Q: The target is a mammalian galectin: MSSTVPHKTSLPDGLRTGTVMRIRGIVPDKASRFHVNLLCSEDQGADAALHFNPRLDTSEVVFNSMEQGKWGAEERGAGVPFQRGQPFEVLLITAEDGFKAVVGDTPYHNFRHRMPLTRVRALEVSGDVLLDSVRIF

The starting antibody Fv, with VH and VL each numbered sequentially, is: VH: QITLKESGPTLVKPTQTLTLTCTVSGFSLPDIAVNWIRQPPGKALEWLGVILSDDILEYNAAFMSRLTITKDNSKNQVVLTMNNMDPVDTATYYCAREGSSPSANGLEYWGQGTLVTVSS VL: DIQMTQSPSSLSASVGDRVTITCKASQDVFNKLAWYQQKPGKAPKLLIYDASSRATGVPDRFSGSGYGTDFTFTISSLQPEDIATYFCQQLLWQNATFGQGTKLEIK

Structure prediction before any mutation:
Amino acid sequence: MSSTVPHKTSLPDGLRTGTVMRIRGIVPDKASRFHVNLLCSEDQGADAALHFNPRLDTSEVVFNSMEQGKWGAEERGAGVPFQRGQPFEVLLITAEDGFKAVVGDTPYHNFRHRMPLTRVRALEVSGDVLLDSVRIF
Amino acid sequence: QITLKESGPTLVKPTQTLTLTCTVSGFSLPDIAVNWIRQPPGKALEWLGVILSDDILEYNAAFMSRLTITKDNSKNQVVLTMNNMDPVDTATYYCAREGSSPSANGLEYWGQGTLVTVSS
Amino acid sequence: DIQMTQSPSSLSASVGDRVTITCKASQDVFNKLAWYQQKPGKAPKLLIYDASSRATGVPDRFSGSGYGTDFTFTISSLQPEDIATYFCQQLLWQNATFGQGTKLEIK
């Protein structure tokens, strides 16, 4: 455990195709849910290019975006590759057509881009998670 | 203008603890990750670990039981501590930092290296 | 642990030759692959990052390509000062592993 949540990493130049965001952590024994946001600013209520939301309490993983205070259409990955009490590693890979989520070493879900990558200014991790590291490649 | 320089003893006895200090200049240490790498004579480079800008540590699993990396931002120093040294740990040790661009993940700036010899 | 395998382990070539060195990762590293040049008694020098991007001040004769697990480093016209050992490194996964190196000599 080397970082507290909420965690924010500034991305002052936004994202480019090829950028990989690696999030390592542990799902707590009594976790409800946590999220990773790709935010358009560090301000409260910022638009989100991606909201990645594992929900242990409802057994689903939700992907969405937020624009002008409104959530877009929800997408859900197949299965729940997170388990209470267990470590995880997530890659969010910025591809030309969308974000590829890889959990462990297994491709999990593609989330097509809904806004320009250059709008992204921060990565946020928050909720019921024990965060080990966030690294941008 | 960016420099990294390893300190260090050149001779360490088996079972002793190695302490190396990387002194940096030309950049702000809180803003940039610093790595430690070693190279046994005539052999490949071995990555040891990194201290990230947010003080998160990543270690090579093979060394993590005896390896500690710390930093002192006020002194512009990153310190490697390696316990229980053995003659197989004889190597040149380098500190290195990543390039300034967030997407330039290669190790662009290296110290000159310091030879550490472990023998009785 | 991810393994990085370089080929060949050594090679000899003449000035002006095109030289190719390969690096294979045991698992997907996307484009997070760097190439280094190391001359005897010196620290490594970064030549290529993100598989194909030249570092600042690196001559155009040095290039890299590849994605995923298979990567190639090329010197388009070998110069005498290019005598060195060349290393690849993956930078995505923990244990930012180096290849074992390729020693390049001039005939």

A: All structures and outcomes here are computed predictions, not experimental measurements.

Q: What does VH E58Y do?

A: VH E58, in CDR-H2, forms salt bridges with target R22, R24 and R135. With tyrosine, the modelled interaction gets much weaker, so the starting design remains the baseline. No reliable pose emerges, probably because a neutral ring cannot balance three clustered positive charges.

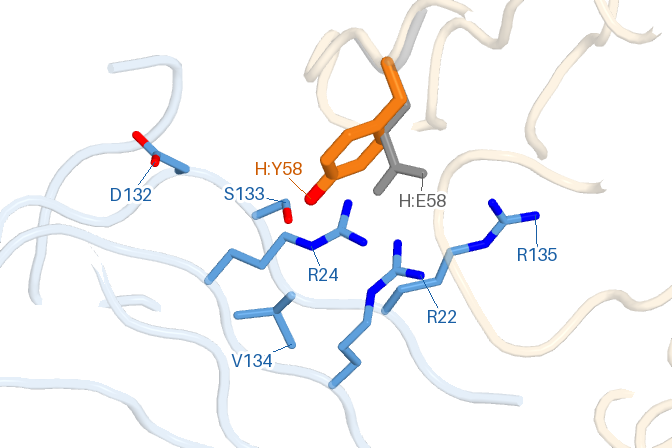
VH E58Y is laid onto the baseline pose near target R22, R24 and R135, with the old side chain gray, the new one orange and target residues blue. In every panel, a dashed line is a polar contact in that particular model; the discussion ignores those that don't recur across predictions.

Q: And VH E58Q?

A: Glutamine keeps roughly the shape of the glutamate bridging those arginines, but drops its charge. The modelled interaction is again much weaker, and E58 stays. The binder has no convincing placement, which suggests that the charge itself matters.

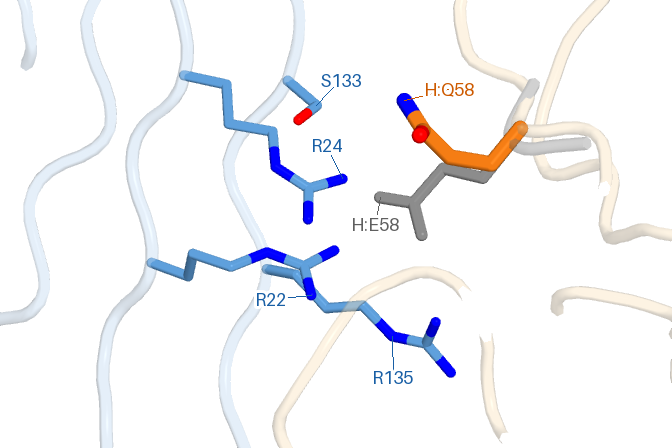
VH E58Q is laid onto the baseline pose near target R22, R24 and R135.

Q: What about VH P102Q?

A: This CDR-H3 proline only grazes target F137. Glutamine makes the modelled interaction much stronger, and this mutant becomes the baseline. Q102 rests against target L11 and D13 and hydrogen-bonds to the backbone of D13 and G14. Nearby, VH A104 gains a backbone hydrogen bond with target I136 and replaces VH N105 against target F137. The amide probably anchors CDR-H3 to the target loop, while removing proline may let neighboring residues settle.

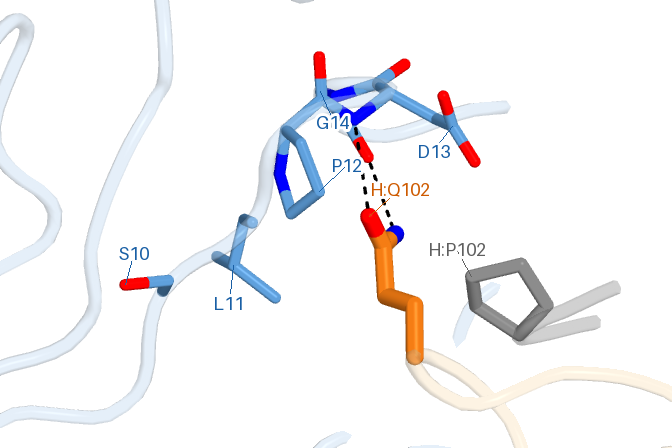
VH P102Q is shown with target L11, D13 and G14.

Q: How does VL K32L fare?

A: This CDR-L1 lysine lies against target V20 and F137 and hydrogen-bonds to the backbone of G18 and F137. The modelled interaction weakens sharply, so K32 is kept. Leucine preserves the packing but cannot make those hydrogen bonds, the likely cause. CDR-H3 also loses the contacts of VH A104 and that of VH Q102 with target L11.

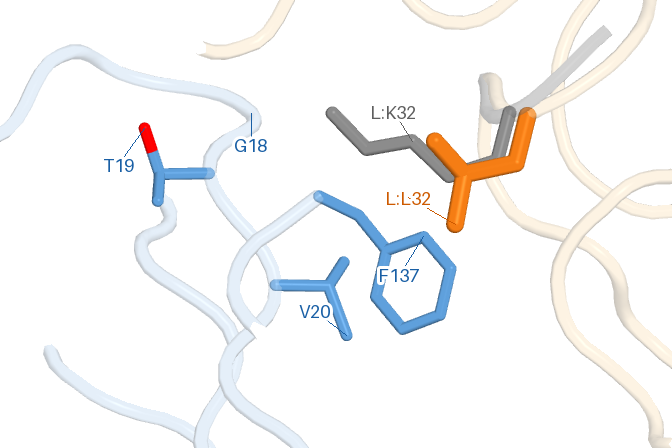
VL K32L is shown with target G18, V20 and F137.

Q: What happens with VH E98R?

A: VH E98, in CDR-H3, makes a salt bridge with target R135. Reversing its charge weakens the modelled interaction, and the baseline stands. The binder adopts a different pose, where R98 pairs with target D105 and hydrogen-bonds to T106. Repulsion from R135 may drive the shift, and the new contacts apparently do not compensate.

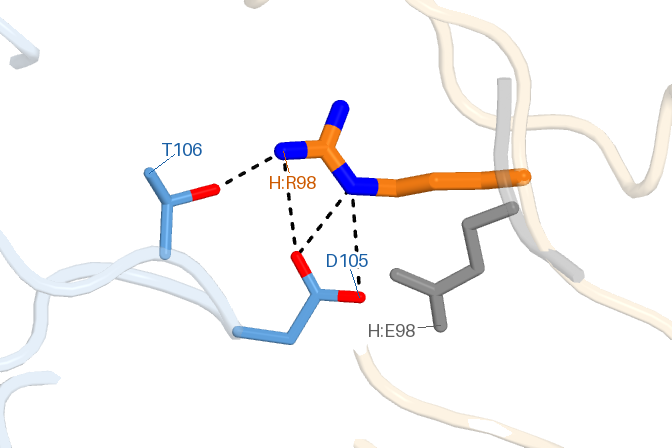
VH E98R is shown with target D105 and T106, the old binder laid onto the new pose.

Q: And VH E58F?

A: This puts a nonpolar ring in place of the glutamate facing the three target arginines. The modelled interaction becomes far weaker, and the mutation is dropped. As with tyrosine, no dependable pose is found, suggesting that aromatic bulk cannot replace the salt bridges.

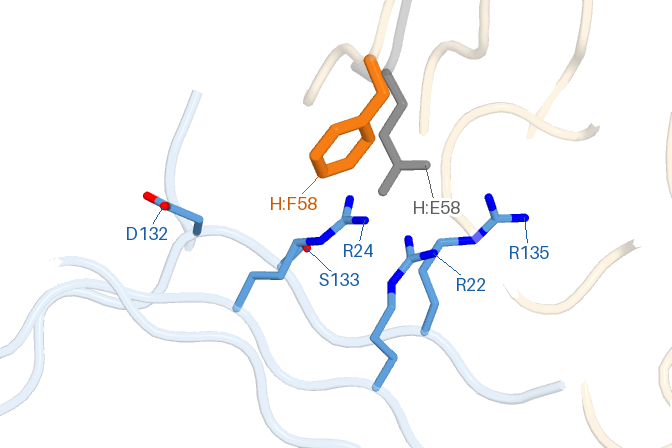
VH E58F is laid onto the baseline pose near target R22, R24 and R135.

Q: What comes of VH P30T + VL F30Y?

A: VH P30, in CDR-H1, has no consistent target contact, while VL F30, in CDR-L1, sits against target L91 and I93. The pair strengthens the modelled interaction, and both join the baseline. VH T30 still makes no lasting contact, and VL Y30 covers the same hydrophobic residues. The contacts do not explain the gain, and neither mutation can be credited alone.

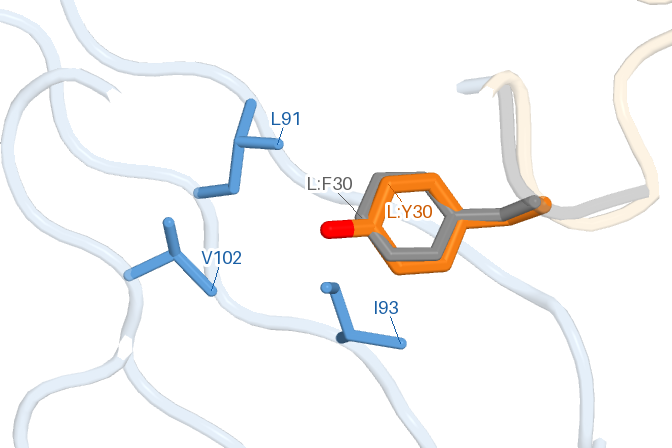
VL F30Y is shown with target L91, I93 and V102.

Q: What does VH Q102M do?

A: The glutamine touches target L11 and D13 and hydrogen-bonds to the backbone of D13 and G14. Methionine gives a weaker modelled interaction, so Q102 remains. M102 keeps only the L11 contact. It has similar reach but no amide, so the hydrogen bonds probably contribute.

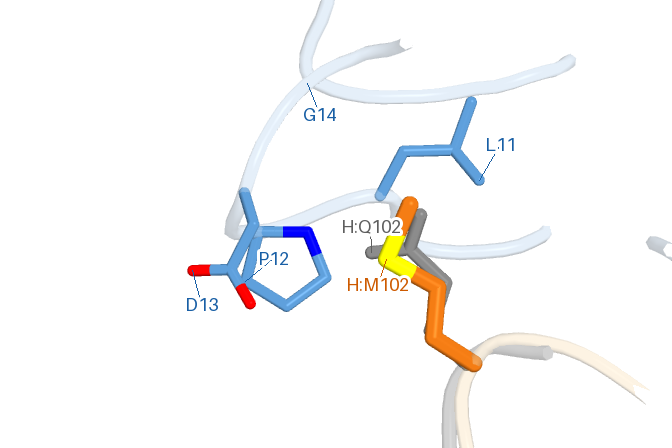
VH Q102M is shown with target L11, D13 and G14.

Q: How about VH E58R?

A: The acid paired with target R22, R24 and R135 becomes a positive residue. The modelled interaction is far weaker, leaving the baseline unchanged. No trustworthy pose results, plausibly because the salt bridges are lost and like charges now repel.

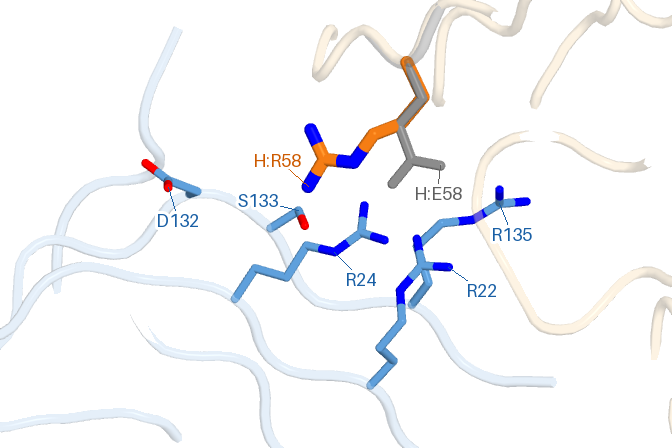
VH E58R is laid onto the baseline pose near target R22, R24 and R135.

Q: And VH D55L?

A: This CDR-H2 aspartate has no stable contact with the target. The modelled interaction gets stronger, and leucine is carried forward. L55 nestles among target S3, H7, L131, D132 and S133, and its backbone hydrogen-bonds to that of V134. VH I56 also takes over from VH L52 against target R135. Leucine is probably easier to bury here than a carboxylate, especially beside the acidic D132.

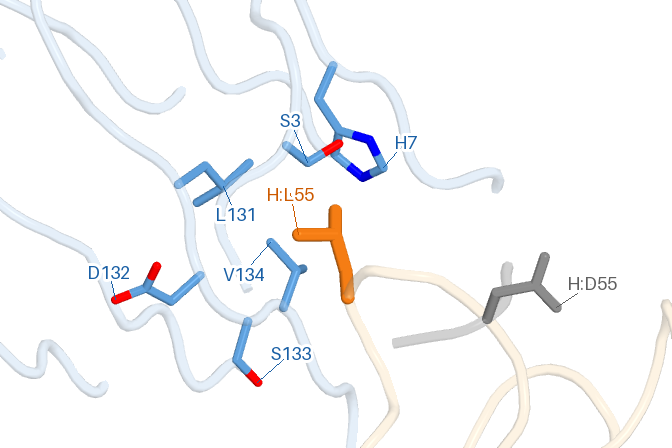
VH D55L is shown with target S3, H7 and L131 through V134, the old binder laid onto the new pose.

Q: What about VH L55D + VL W93D?

A: VH L55 occupies the patch just described, and VL W93, in CDR-L3, leans on target L91. Together the mutations weaken the modelled interaction, and neither is kept. VH D55 merely brushes target M1, VL D93 hardly reaches target R22, and VL L92 loses contact with target L91. Undoing the leucine's gain probably contributes, but the effect of W93D cannot be separated.

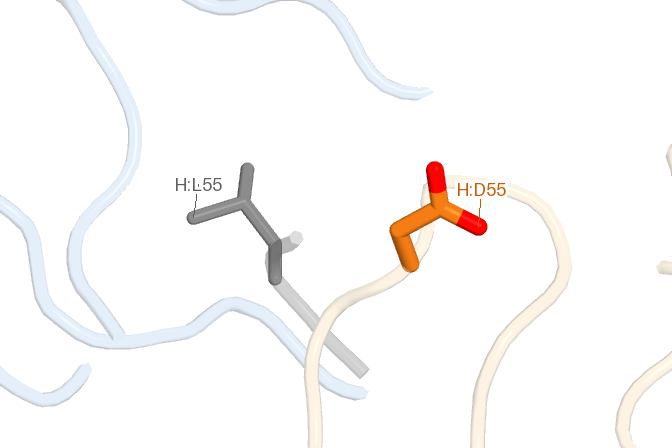
VH L55D is shown with the old binder laid onto the new pose and no target residue close enough to draw.

Q: How does VH D54F turn out?

A: VH D54, in CDR-H2, makes only glancing contact with target D132. Phenylalanine leaves the modelled interaction much weaker, so the aspartate stays. The mutant cannot be placed reliably, and that faint contact does not explain why. The ring might crowd the interface, or the aspartate might support the loop's shape.

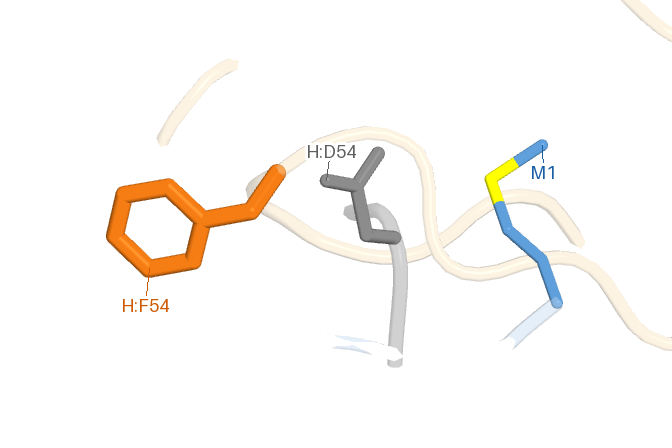
VH D54F is laid onto the baseline pose near target M1.

Q: And VL W93L?

A: A smaller hydrophobic residue replaces the tryptophan resting on target L91. The modelled interaction is essentially unchanged, and the baseline keeps W93. VL L93 makes no persistent target contact, while VL L92 gains one with target V20. Either the tryptophan adds little or its neighbor makes up the loss.

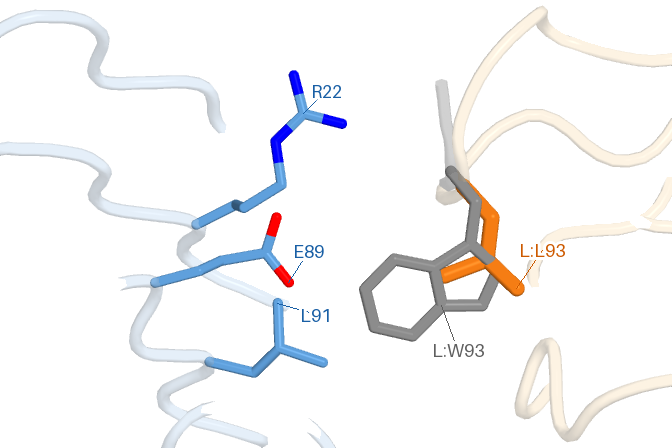
VL W93L is shown with target R22, E89 and L91.

Q: What happens with VL K32R + VL Q94T?

A: VL K32 hydrogen-bonds to the target backbone at G18 and F137 and touches V20 and F137. VL Q94, in CDR-L3, only skims target R24. The modelled interaction gets much weaker, and both mutations are dropped. No clear pose is predicted. Arginine's broader tip may not fit where lysine's does, but Q94T could also be responsible.

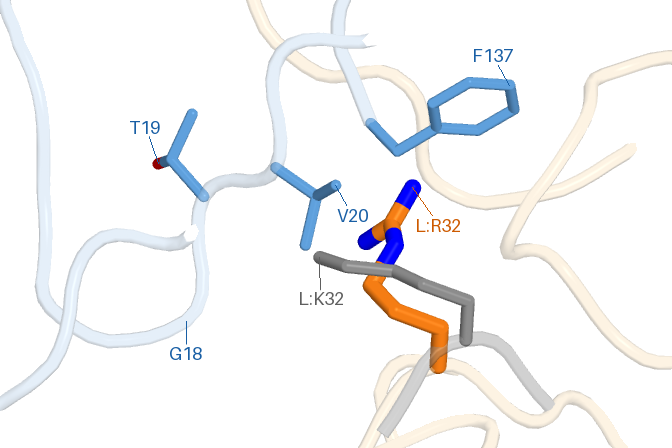
VL K32R is laid onto the baseline pose near target G18, V20 and F137.

Q: Which design ranks highest overall?

A: The one carrying VH P30T + VH D55L + VH P102Q + VL F30Y. Its pose is confidently predicted, and its modelled interaction is much stronger than the starting design's. Its sequence is: VH: QITLKESGPTLVKPTQTLTLTCTVSGFSLTDIAVNWIRQPPGKALEWLGVILSDLILEYNAAFMSRLTITKDNSKNQVVLTMNNMDPVDTATYYCAREGSSQSANGLEYWGQGTLVTVSS VL: DIQMTQSPSSLSASVGDRVTITCKASQDVYNKLAWYQQKPGKAPKLLIYDASSRATGVPDRFSGSGYGTDFTFTISSLQPEDIATYFCQQLLWQNATFGQGTKLEIK

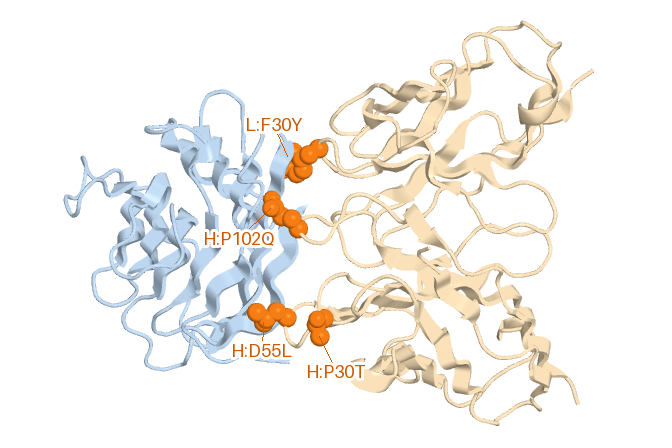
The final complex shows the target in pale blue and the binder in pale orange, with side chains that differ from the start as orange spheres.

Q: What does this target want from a binder?

A: The predictions favor acids facing its arginines: VH E58 against R22, R24 and R135, and VH E98 against R135. They also favor side chains that hydrogen-bond to its backbone, namely VH Q102 and VL K32, and a hydrophobic leucine at VH 55. VL Y30 covers target L91 and I93, though its advantage is seen only together with VH T30. VL 93 accepts tryptophan or leucine.

They argue against neutralizing VH E58, reversing either glutamate's charge, putting nonpolar residues in place of VH Q102 or VL K32, returning to aspartate at VH 55, or placing phenylalanine at VH 54.